Biochemist: The target is an ATP/GTP-binding protein from Enemella, with the sequence: MVAQQVLARLEIPAPTAYTGPDHTRNEWQMMVVGYPVWLWTTGPDSYTTTVTEQGLTMTLTARRTTTEFRLGDGTTKFCGRTTPYNNAVQPGARSPSCDHVYQKPSKPGSYQISATTHWQVTWSALGQTGTLPFQRTGPTTELPVGELVSVRVRD

The starting minibinder is: DLFGDAARYPKIYYRGKDGTRVRAAVVMRDREDKTYDVLPDDEDHPYEISESDIDDDGSEEPEPRFR

Predicted starting complex, target first:
Amino acid sequence: MVAQQVLARLEIPAPTAYTGPDHTRNEWQMMVVGYPVWLWTTGPDSYTTTVTEQGLTMTLTARRTTTEFRLGDGTTKFCGRTTPYNNAVQPGARSPSCDHVYQKPSKPGSYQISATTHWQVTWSALGQTGTLPFQRTGPTTELPVGELVSVRVRD
Amino acid sequence: DLFGDAARYPKIYYRGKDGTRVRAAVVMRDREDKTYDVLPDDEDHPYEISESDIDDDGSEEPEPRFR
């Protein structure tokens, strides 16, 4: 049986939701509707720690099971793996693991995106073992998504 | 599907590899590299082109709708 205070000793960091392509390089500081957005987080897929309290030693191992993204447009996506975007990616390519295509603009605002990592925690102490779920939710990030139109340029 | 509404994006013309004039939707513009991602009318994924490949008179520019 694992107490909440023992779970806190895992020190699993809150995940940051990253998106790509990097919209800040875009002239308009936004993604456009219909363009695939890659989603990823960083950090290890497992954590192990040993805790000793009042002579009792317990080993905890957390293994990541899924990464959840709340995408700001009312969708939630669960991904097994995530893949960082990089500049070598072909334009418009889907992520091999985790992406999203927005169908509507967020403007005049931004979509609020967050990641939650889900873990299976296995504990062992005094010849006993068990498993339990754990999750950690990170801060929101913003992604402006808009549409483009043609505008006549004056002389 | 992806880029299913690409017809609503601004169109430009650029010089293709064989010298032909290609019509394409603009789906991204990278200000640092001076490139565009364009989706030609008869293609199903975008390509990166240099701004220098644009074959338009510059009378229209893609802009965000909310400007």

All structures and binding outcomes here are predictions, untested by experiment.

What does the binder mutation D1E do?

Structural biologist: Asp1 sits in the binder's N-terminal loop without a steady target contact. Predicted binding is unchanged, so the starting design remains the incumbent, the best so far. Glu1 gains a backbone hydrogen bond with target Gln103, perhaps offset by binder Arg31 losing its bond to the backbone of target Thr24.

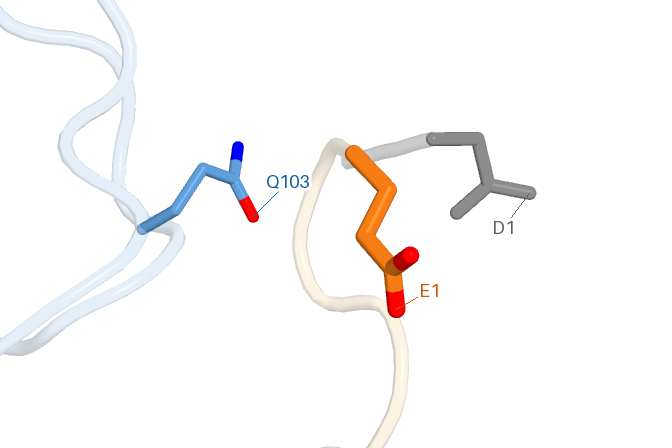
D1E near target Gln103, with the old side chain in gray, the new one in orange and the target in blue. These views use one predicted model apiece and draw its polar contacts as dashes; some don't hold up in repeat predictions, and the text doesn't count them.

Biochemist: What about E63R+R65A?

Structural biologist: Binder strand residue Glu63 pairs with the backbone of target Val149 and touches Val151. In the following loop, Arg65 touches target Val149 and holds Glu147 by a backbone bond and a salt bridge. The pair is predicted to be neutral and is not kept. The salt bridge goes, but the backbone bonds survive and binder Arg67 reaches target Lys107. Backbone pairing may matter more than charge here.

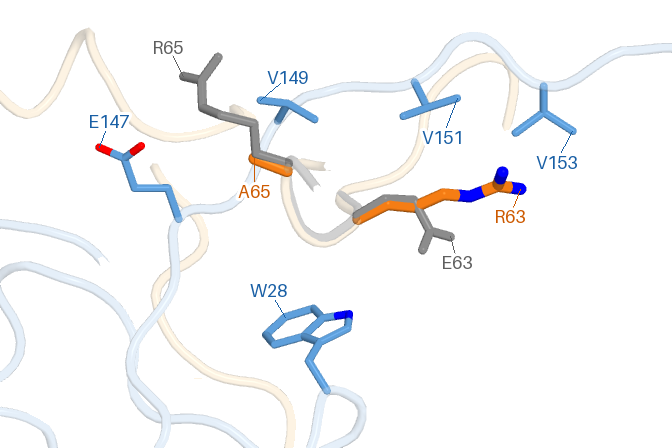
E63R+R65A with target Trp28, Glu147, Val149, Val151 and Val153.

Biochemist: And G4P, in the N-terminal loop?

Structural biologist: Gly4 has no lasting contact with the target. This design ranks better and becomes the incumbent. Pro4 rests against target Val33 and binder Val26 meets target Trp28, although binder Glu60 leaves target Val151 and binder Asp5 nears the like-charged target Glu147. Proline probably helps by adding a nonpolar contact while stiffening the loop.

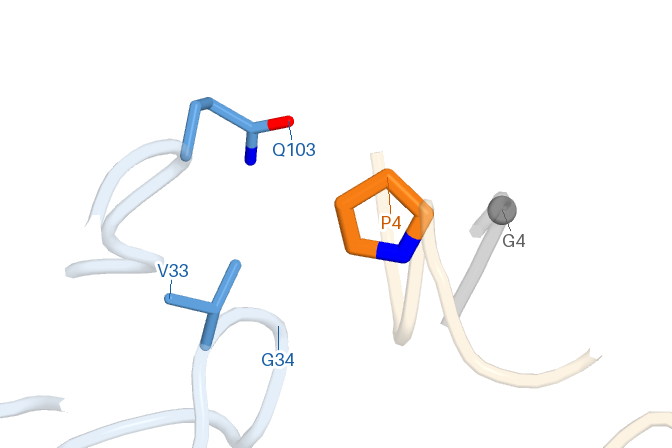
G4P beside target Val33, Gly34 and Gln103.

Biochemist: How does D30L fare on that background?

Structural biologist: Asp30, on the binder's second strand, forms a salt bridge with target Arg25. Predicted binding is greatly reduced, and the mutation is dropped. The binder can no longer be placed reliably, plausibly because leucine offers nothing to the arginine's positive charge.

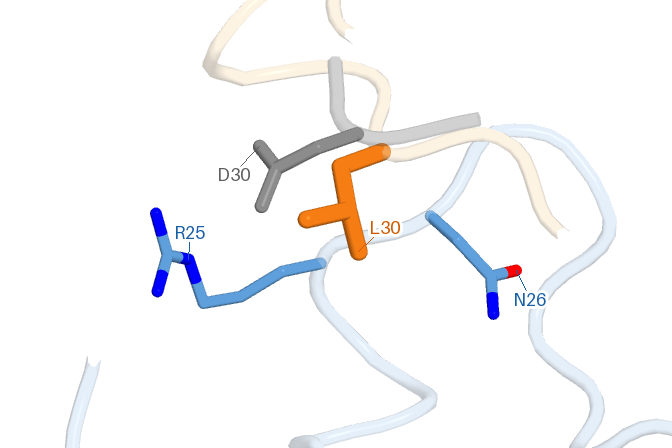
D30L with target Arg25 and Asn26.

Biochemist: What happens with E48D?

Structural biologist: Glu48, on the fourth strand, only grazes target Pro91. The design ranks lower, so glutamate stays. Asp48 actually makes fuller contact with Pro91 and carries the same charge, so the contacts do not explain the loss.

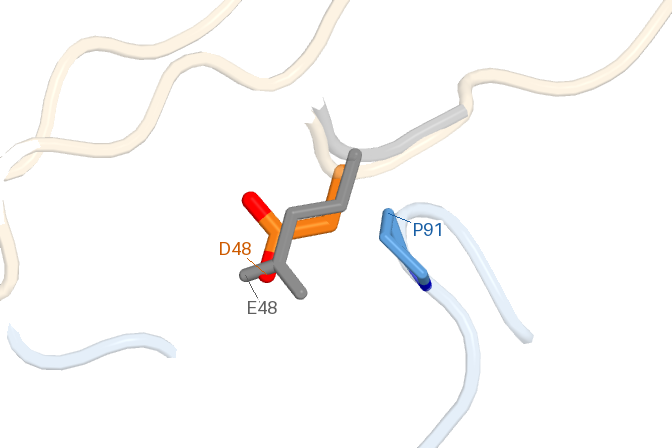
E48D next to target Pro91.

Biochemist: What does F3R do?

Structural biologist: Loop residue Phe3 lies against target Gly34 and Tyr35 and bonds backbone to backbone with Gly34. This is expected to be a much weaker binder than the incumbent, with no dependable binding mode. Arginine likely fits poorly because it brings a flexible, charged chain to a surface that suits a flat nonpolar ring.

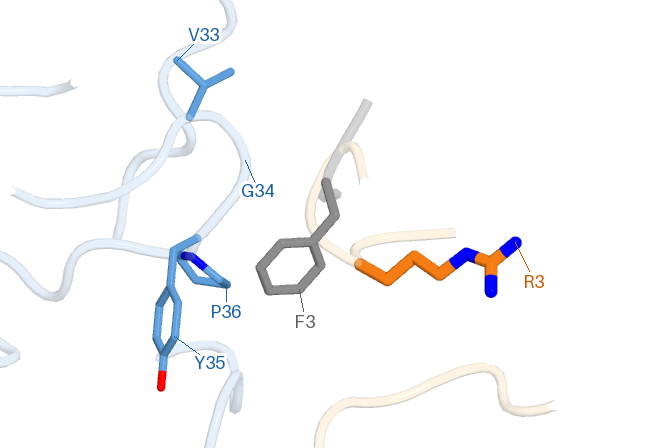
F3R laid onto the earlier design's pose, with target Val33, Gly34, Tyr35 and Pro36.

Biochemist: And P46W+P62A?

Structural biologist: Pro46, in a binder loop, touches target Pro91 and Gly92, while Pro62, on the fifth strand, touches target Trp28. Together the mutations are predicted to be strongly deleterious, so both prolines remain. The complex becomes uncertain. Tryptophan may be too bulky, or alanine may loosen the strand, but their effects cannot be separated.

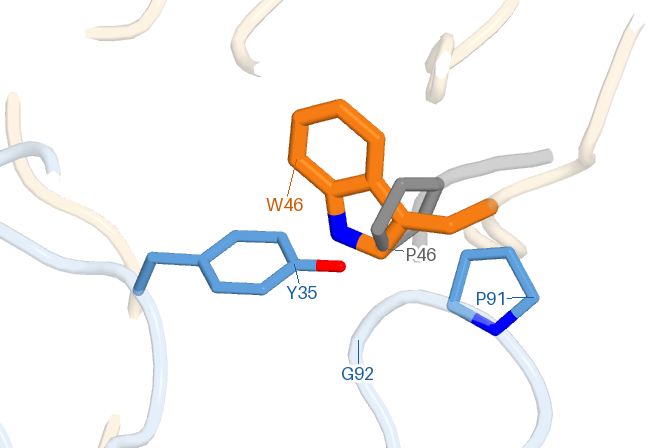
P46W with target Tyr35, Pro91 and Gly92.

Biochemist: How about Y9R?

Structural biologist: Loop residue Tyr9 leans on target Val32 and hydrogen-bonds to the backbone of Val33. The design ranks far worse than the incumbent, and its placement is unreliable. Arginine can donate hydrogen bonds too, but presumably cannot reproduce the way tyrosine covers a nonpolar patch while positioning its hydroxyl.

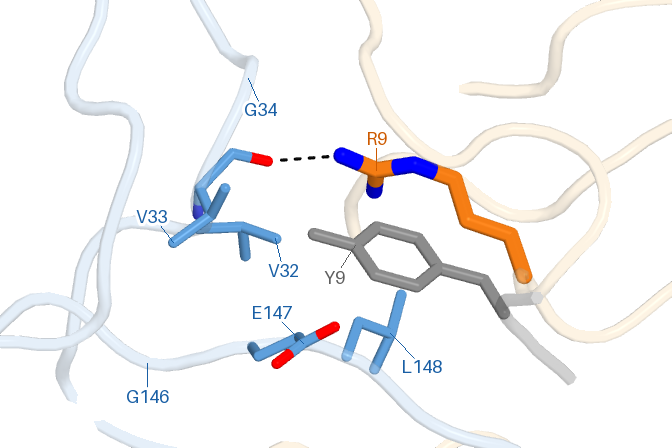
Y9R among target Val32, Val33, Gly34, Glu147 and Leu148.

Biochemist: What comes of V27I+E61L?

Structural biologist: Val27, on the second strand, touches target Tyr35. Glu61, on the fifth, pairs with the backbone of target Val151 and touches Val153. Predicted binding is essentially unchanged, and the incumbent stands. Ile27 still meets Tyr35, and Leu61 keeps the backbone bond but loses Val153. Binder Met28 also slips from target Asn26. The retained contacts may be the ones that count.

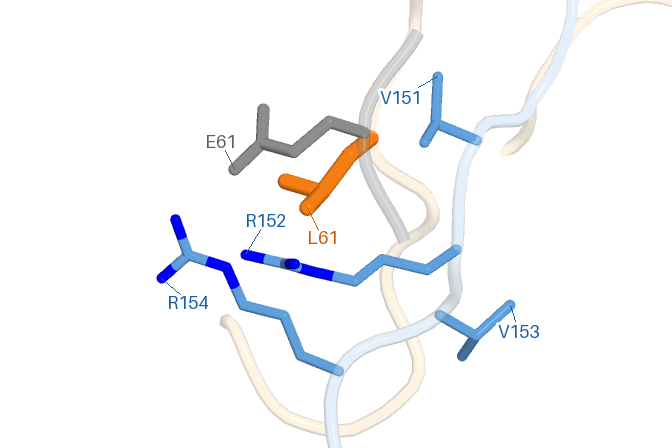
E61L alongside target Val151, Arg152, Val153 and Arg154.

Biochemist: What if position 4 changes again, with P4I?

Structural biologist: Pro4 supplies a contact with target Val33. The design ranks far lower and proline is retained. No trustworthy complex emerges. Since isoleucine is also nonpolar, proline's value probably lies in its compact ring and its restraint of the backbone.

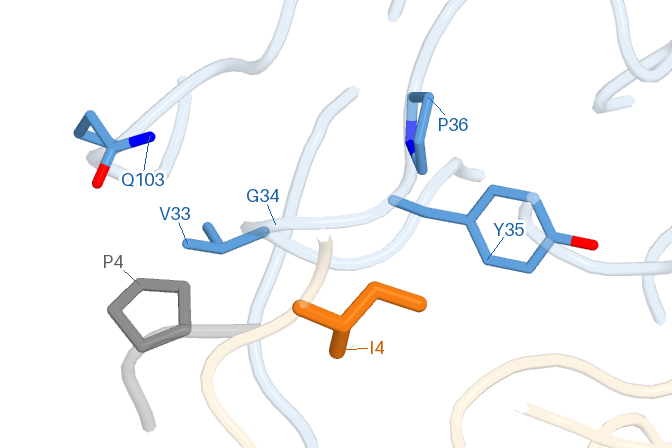
P4I laid onto the earlier design's pose, with target Val33, Gly34, Tyr35, Pro36 and Gln103.

Biochemist: And D30Y?

Structural biologist: This replaces the strand aspartate that pairs with target Arg25. It is predicted to be highly deleterious and is discarded, with the binder's position left unresolved. An aromatic ring can stack on arginine, but neither tyrosine nor leucine substitutes here, which suggests a need for negative charge, small size or both.

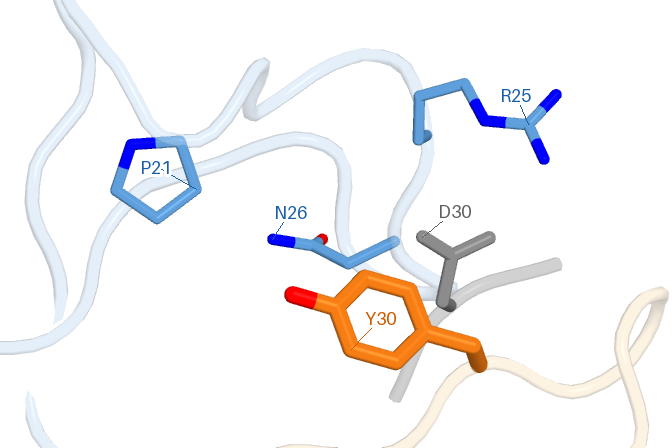
D30Y near target Pro21, Arg25 and Asn26.

Biochemist: What about E60K+R65K?

Structural biologist: In the incumbent, strand residue Glu60 hydrogen-bonds to target Ser150, and Arg65 engages target Glu147 and Val149. The design ranks about level and is not carried forward. Lys60 merely brushes target Val153, and Lys65 moves to Val151. Binder Pro62, Glu63 and Pro64 lose contacts with target Trp28, Val149 and Met30 respectively. In exchange, binder Phe66 covers Trp28 and Met30, and binder Tyr9 reaches target Leu148. The segment seems to slide into a comparable arrangement.

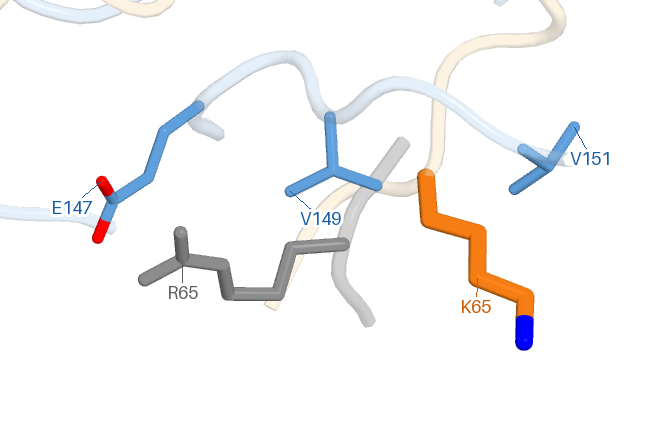
R65K with target Glu147, Val149 and Val151.

Biochemist: How does D1A+P4S compare?

Structural biologist: Asp1 now has a backbone hydrogen bond with target Gln103, and Pro4 sits on target Val33. This is expected to be a weaker binder, so neither mutation stays. Neither new residue holds a steady contact, though binder Phe3 picks up target Gly92. A looser loop is a plausible cause, but either mutation could contribute.

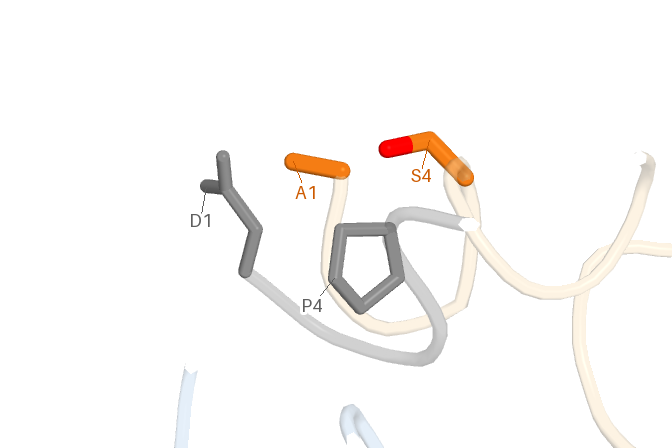
D1A+P4S with the old binder laid onto the new pose and no target residue close enough to draw.

Biochemist: What does P10L do?

Structural biologist: Loop residue Pro10 nestles against target Leu148, Val149 and Ser150. Predicted binding is sharply reduced, leaving the incumbent in place. Leu10 trades that packing for a backbone bond with Leu148. Binder Val26 loses target Trp28, binder Arg29 loses its backbone bond to target Glu27, and binder Arg65 loses packing against target Glu147. The proline may set a loop shape on which distant contacts depend.

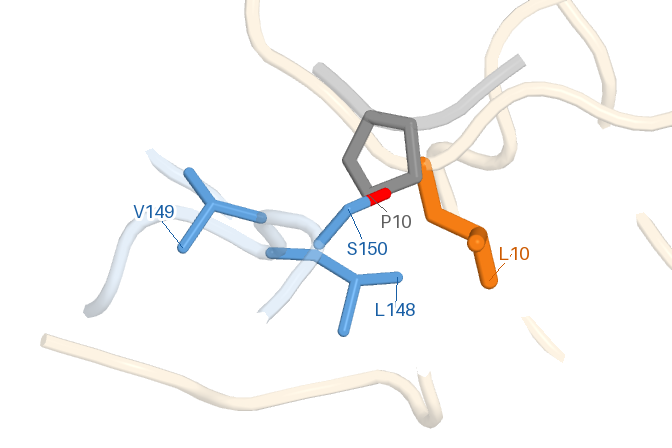
P10L beside target Leu148, Val149 and Ser150.

Biochemist: And F3Y?

Structural biologist: Phe3 is the ring lying on target Gly34 and Tyr35. The design ranks much worse and is set aside, with no credible docked arrangement. Tyrosine adds only a hydroxyl, so together with the arginine result this suggests a site intolerant of extra length or polarity.

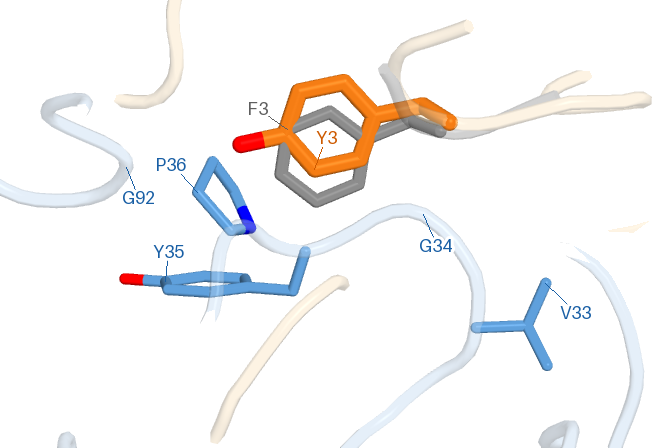
F3Y with target Val33, Gly34, Tyr35, Pro36 and Gly92.

Biochemist: What does D1E do now that Pro4 is present?

Structural biologist: Asp1 already makes the backbone bond with target Gln103. This time the mutation is predicted to be beneficial, and it joins G4P in the incumbent. Glu1 makes that same bond, so the contacts leave the gain unexplained. Its earlier neutrality suggests that the effect depends on the loop that Pro4 shapes.

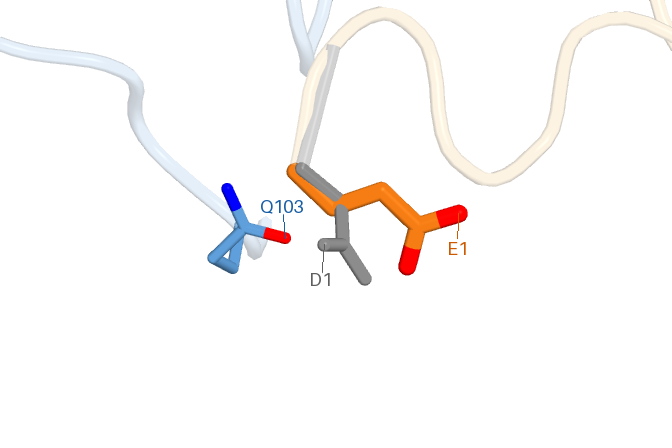
D1E next to target Gln103.

Biochemist: How about M28A?

Structural biologist: Met28, on the second strand, reaches target Pro21, Asn26, Met31 and Tyr35. The design ranks far below the incumbent, which is retained. The modelled complex is too uncertain to interpret, but alanine is probably too short to fill the space that methionine occupies.

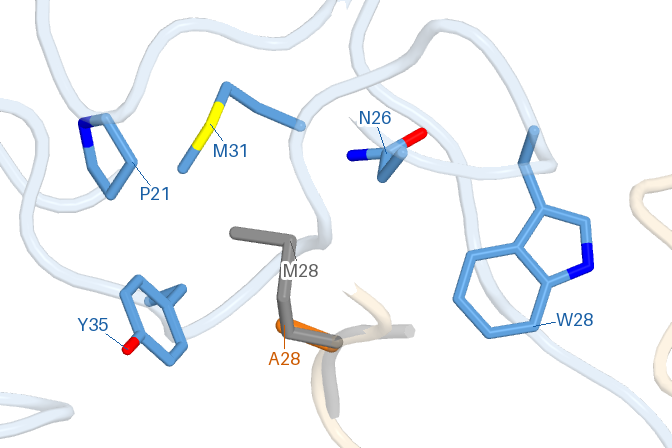
M28A among target Pro21, Asn26, Trp28, Met31 and Tyr35.

Biochemist: And M28A+P46V?

Structural biologist: Met28 fills that same site, and loop residue Pro46 lies against target Pro91 and Gly92. Predicted binding is improved, and both mutations are kept. Ala28 only skims target Asn26, Trp28 and Tyr35, while Val46 keeps the proline's partners. Compared with M28A alone, valine makes the difference, though the contacts do not show why. A more flexible loop might let the binder settle differently. Whether P46V would help by itself is unknown.

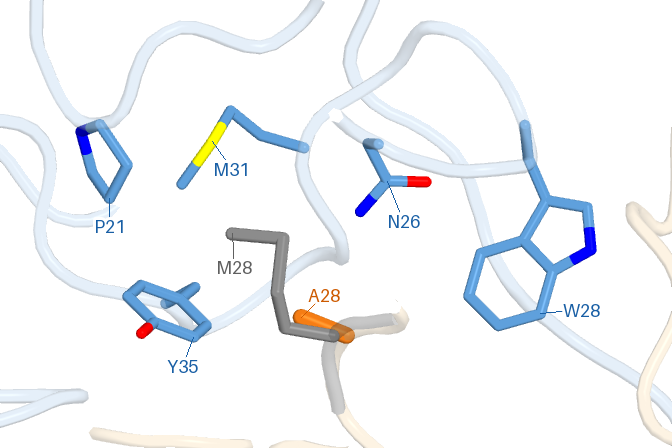
M28A with target Pro21, Asn26, Trp28, Met31 and Tyr35.

Biochemist: Which design comes out best overall?

Structural biologist: The one carrying D1E+G4P+M28A+P46V ranks far better than the start and has a confidently predicted interface. Its sequence is: ELFPDAARYPKIYYRGKDGTRVRAAVVARDREDKTYDVLPDDEDHVYEISESDIDDDGSEEPEPRFR

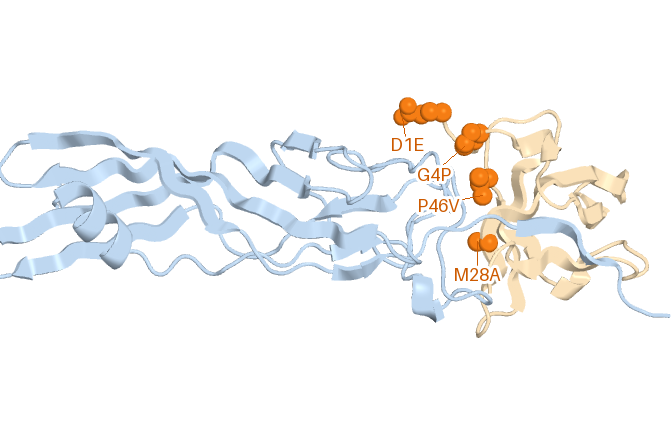
The whole final complex, with the target pale blue, the binder pale orange and side chains that differ from the start as orange spheres.

Biochemist: So what does this target want from a binder?

Structural biologist: The predictions favor a firmly shaped, closely fitting N-terminal loop on the binder. That means Phe3's nonpolar ring on target Gly34 and Tyr35, Pro4 on target Val33, Tyr9 at target Val32 and Val33, and Pro10 against target Leu148 to Ser150. With Pro4 present, glutamate is preferred at position 1.

They also favor acidic side chains around target Arg25, with binder Asp30 joined by Glu32 and Asp33. The binder's C-terminal segment pairs with the target backbone from Glu147 to Val153 and tolerates several side-chain changes, even charge reversals. Against target Pro91 and Gly92, a compact nonpolar residue suits binder position 46, and alanine at 28 is favored only alongside Val46.

The predictions argue against arginine or tyrosine at binder position 3, arginine at 9, larger aliphatic residues in place of Pro4 or Pro10, bulky uncharged residues at 30, and shortening Glu48. They also favor judging mutations in context, since one that is neutral or deleterious on one background can belong to a better design on another.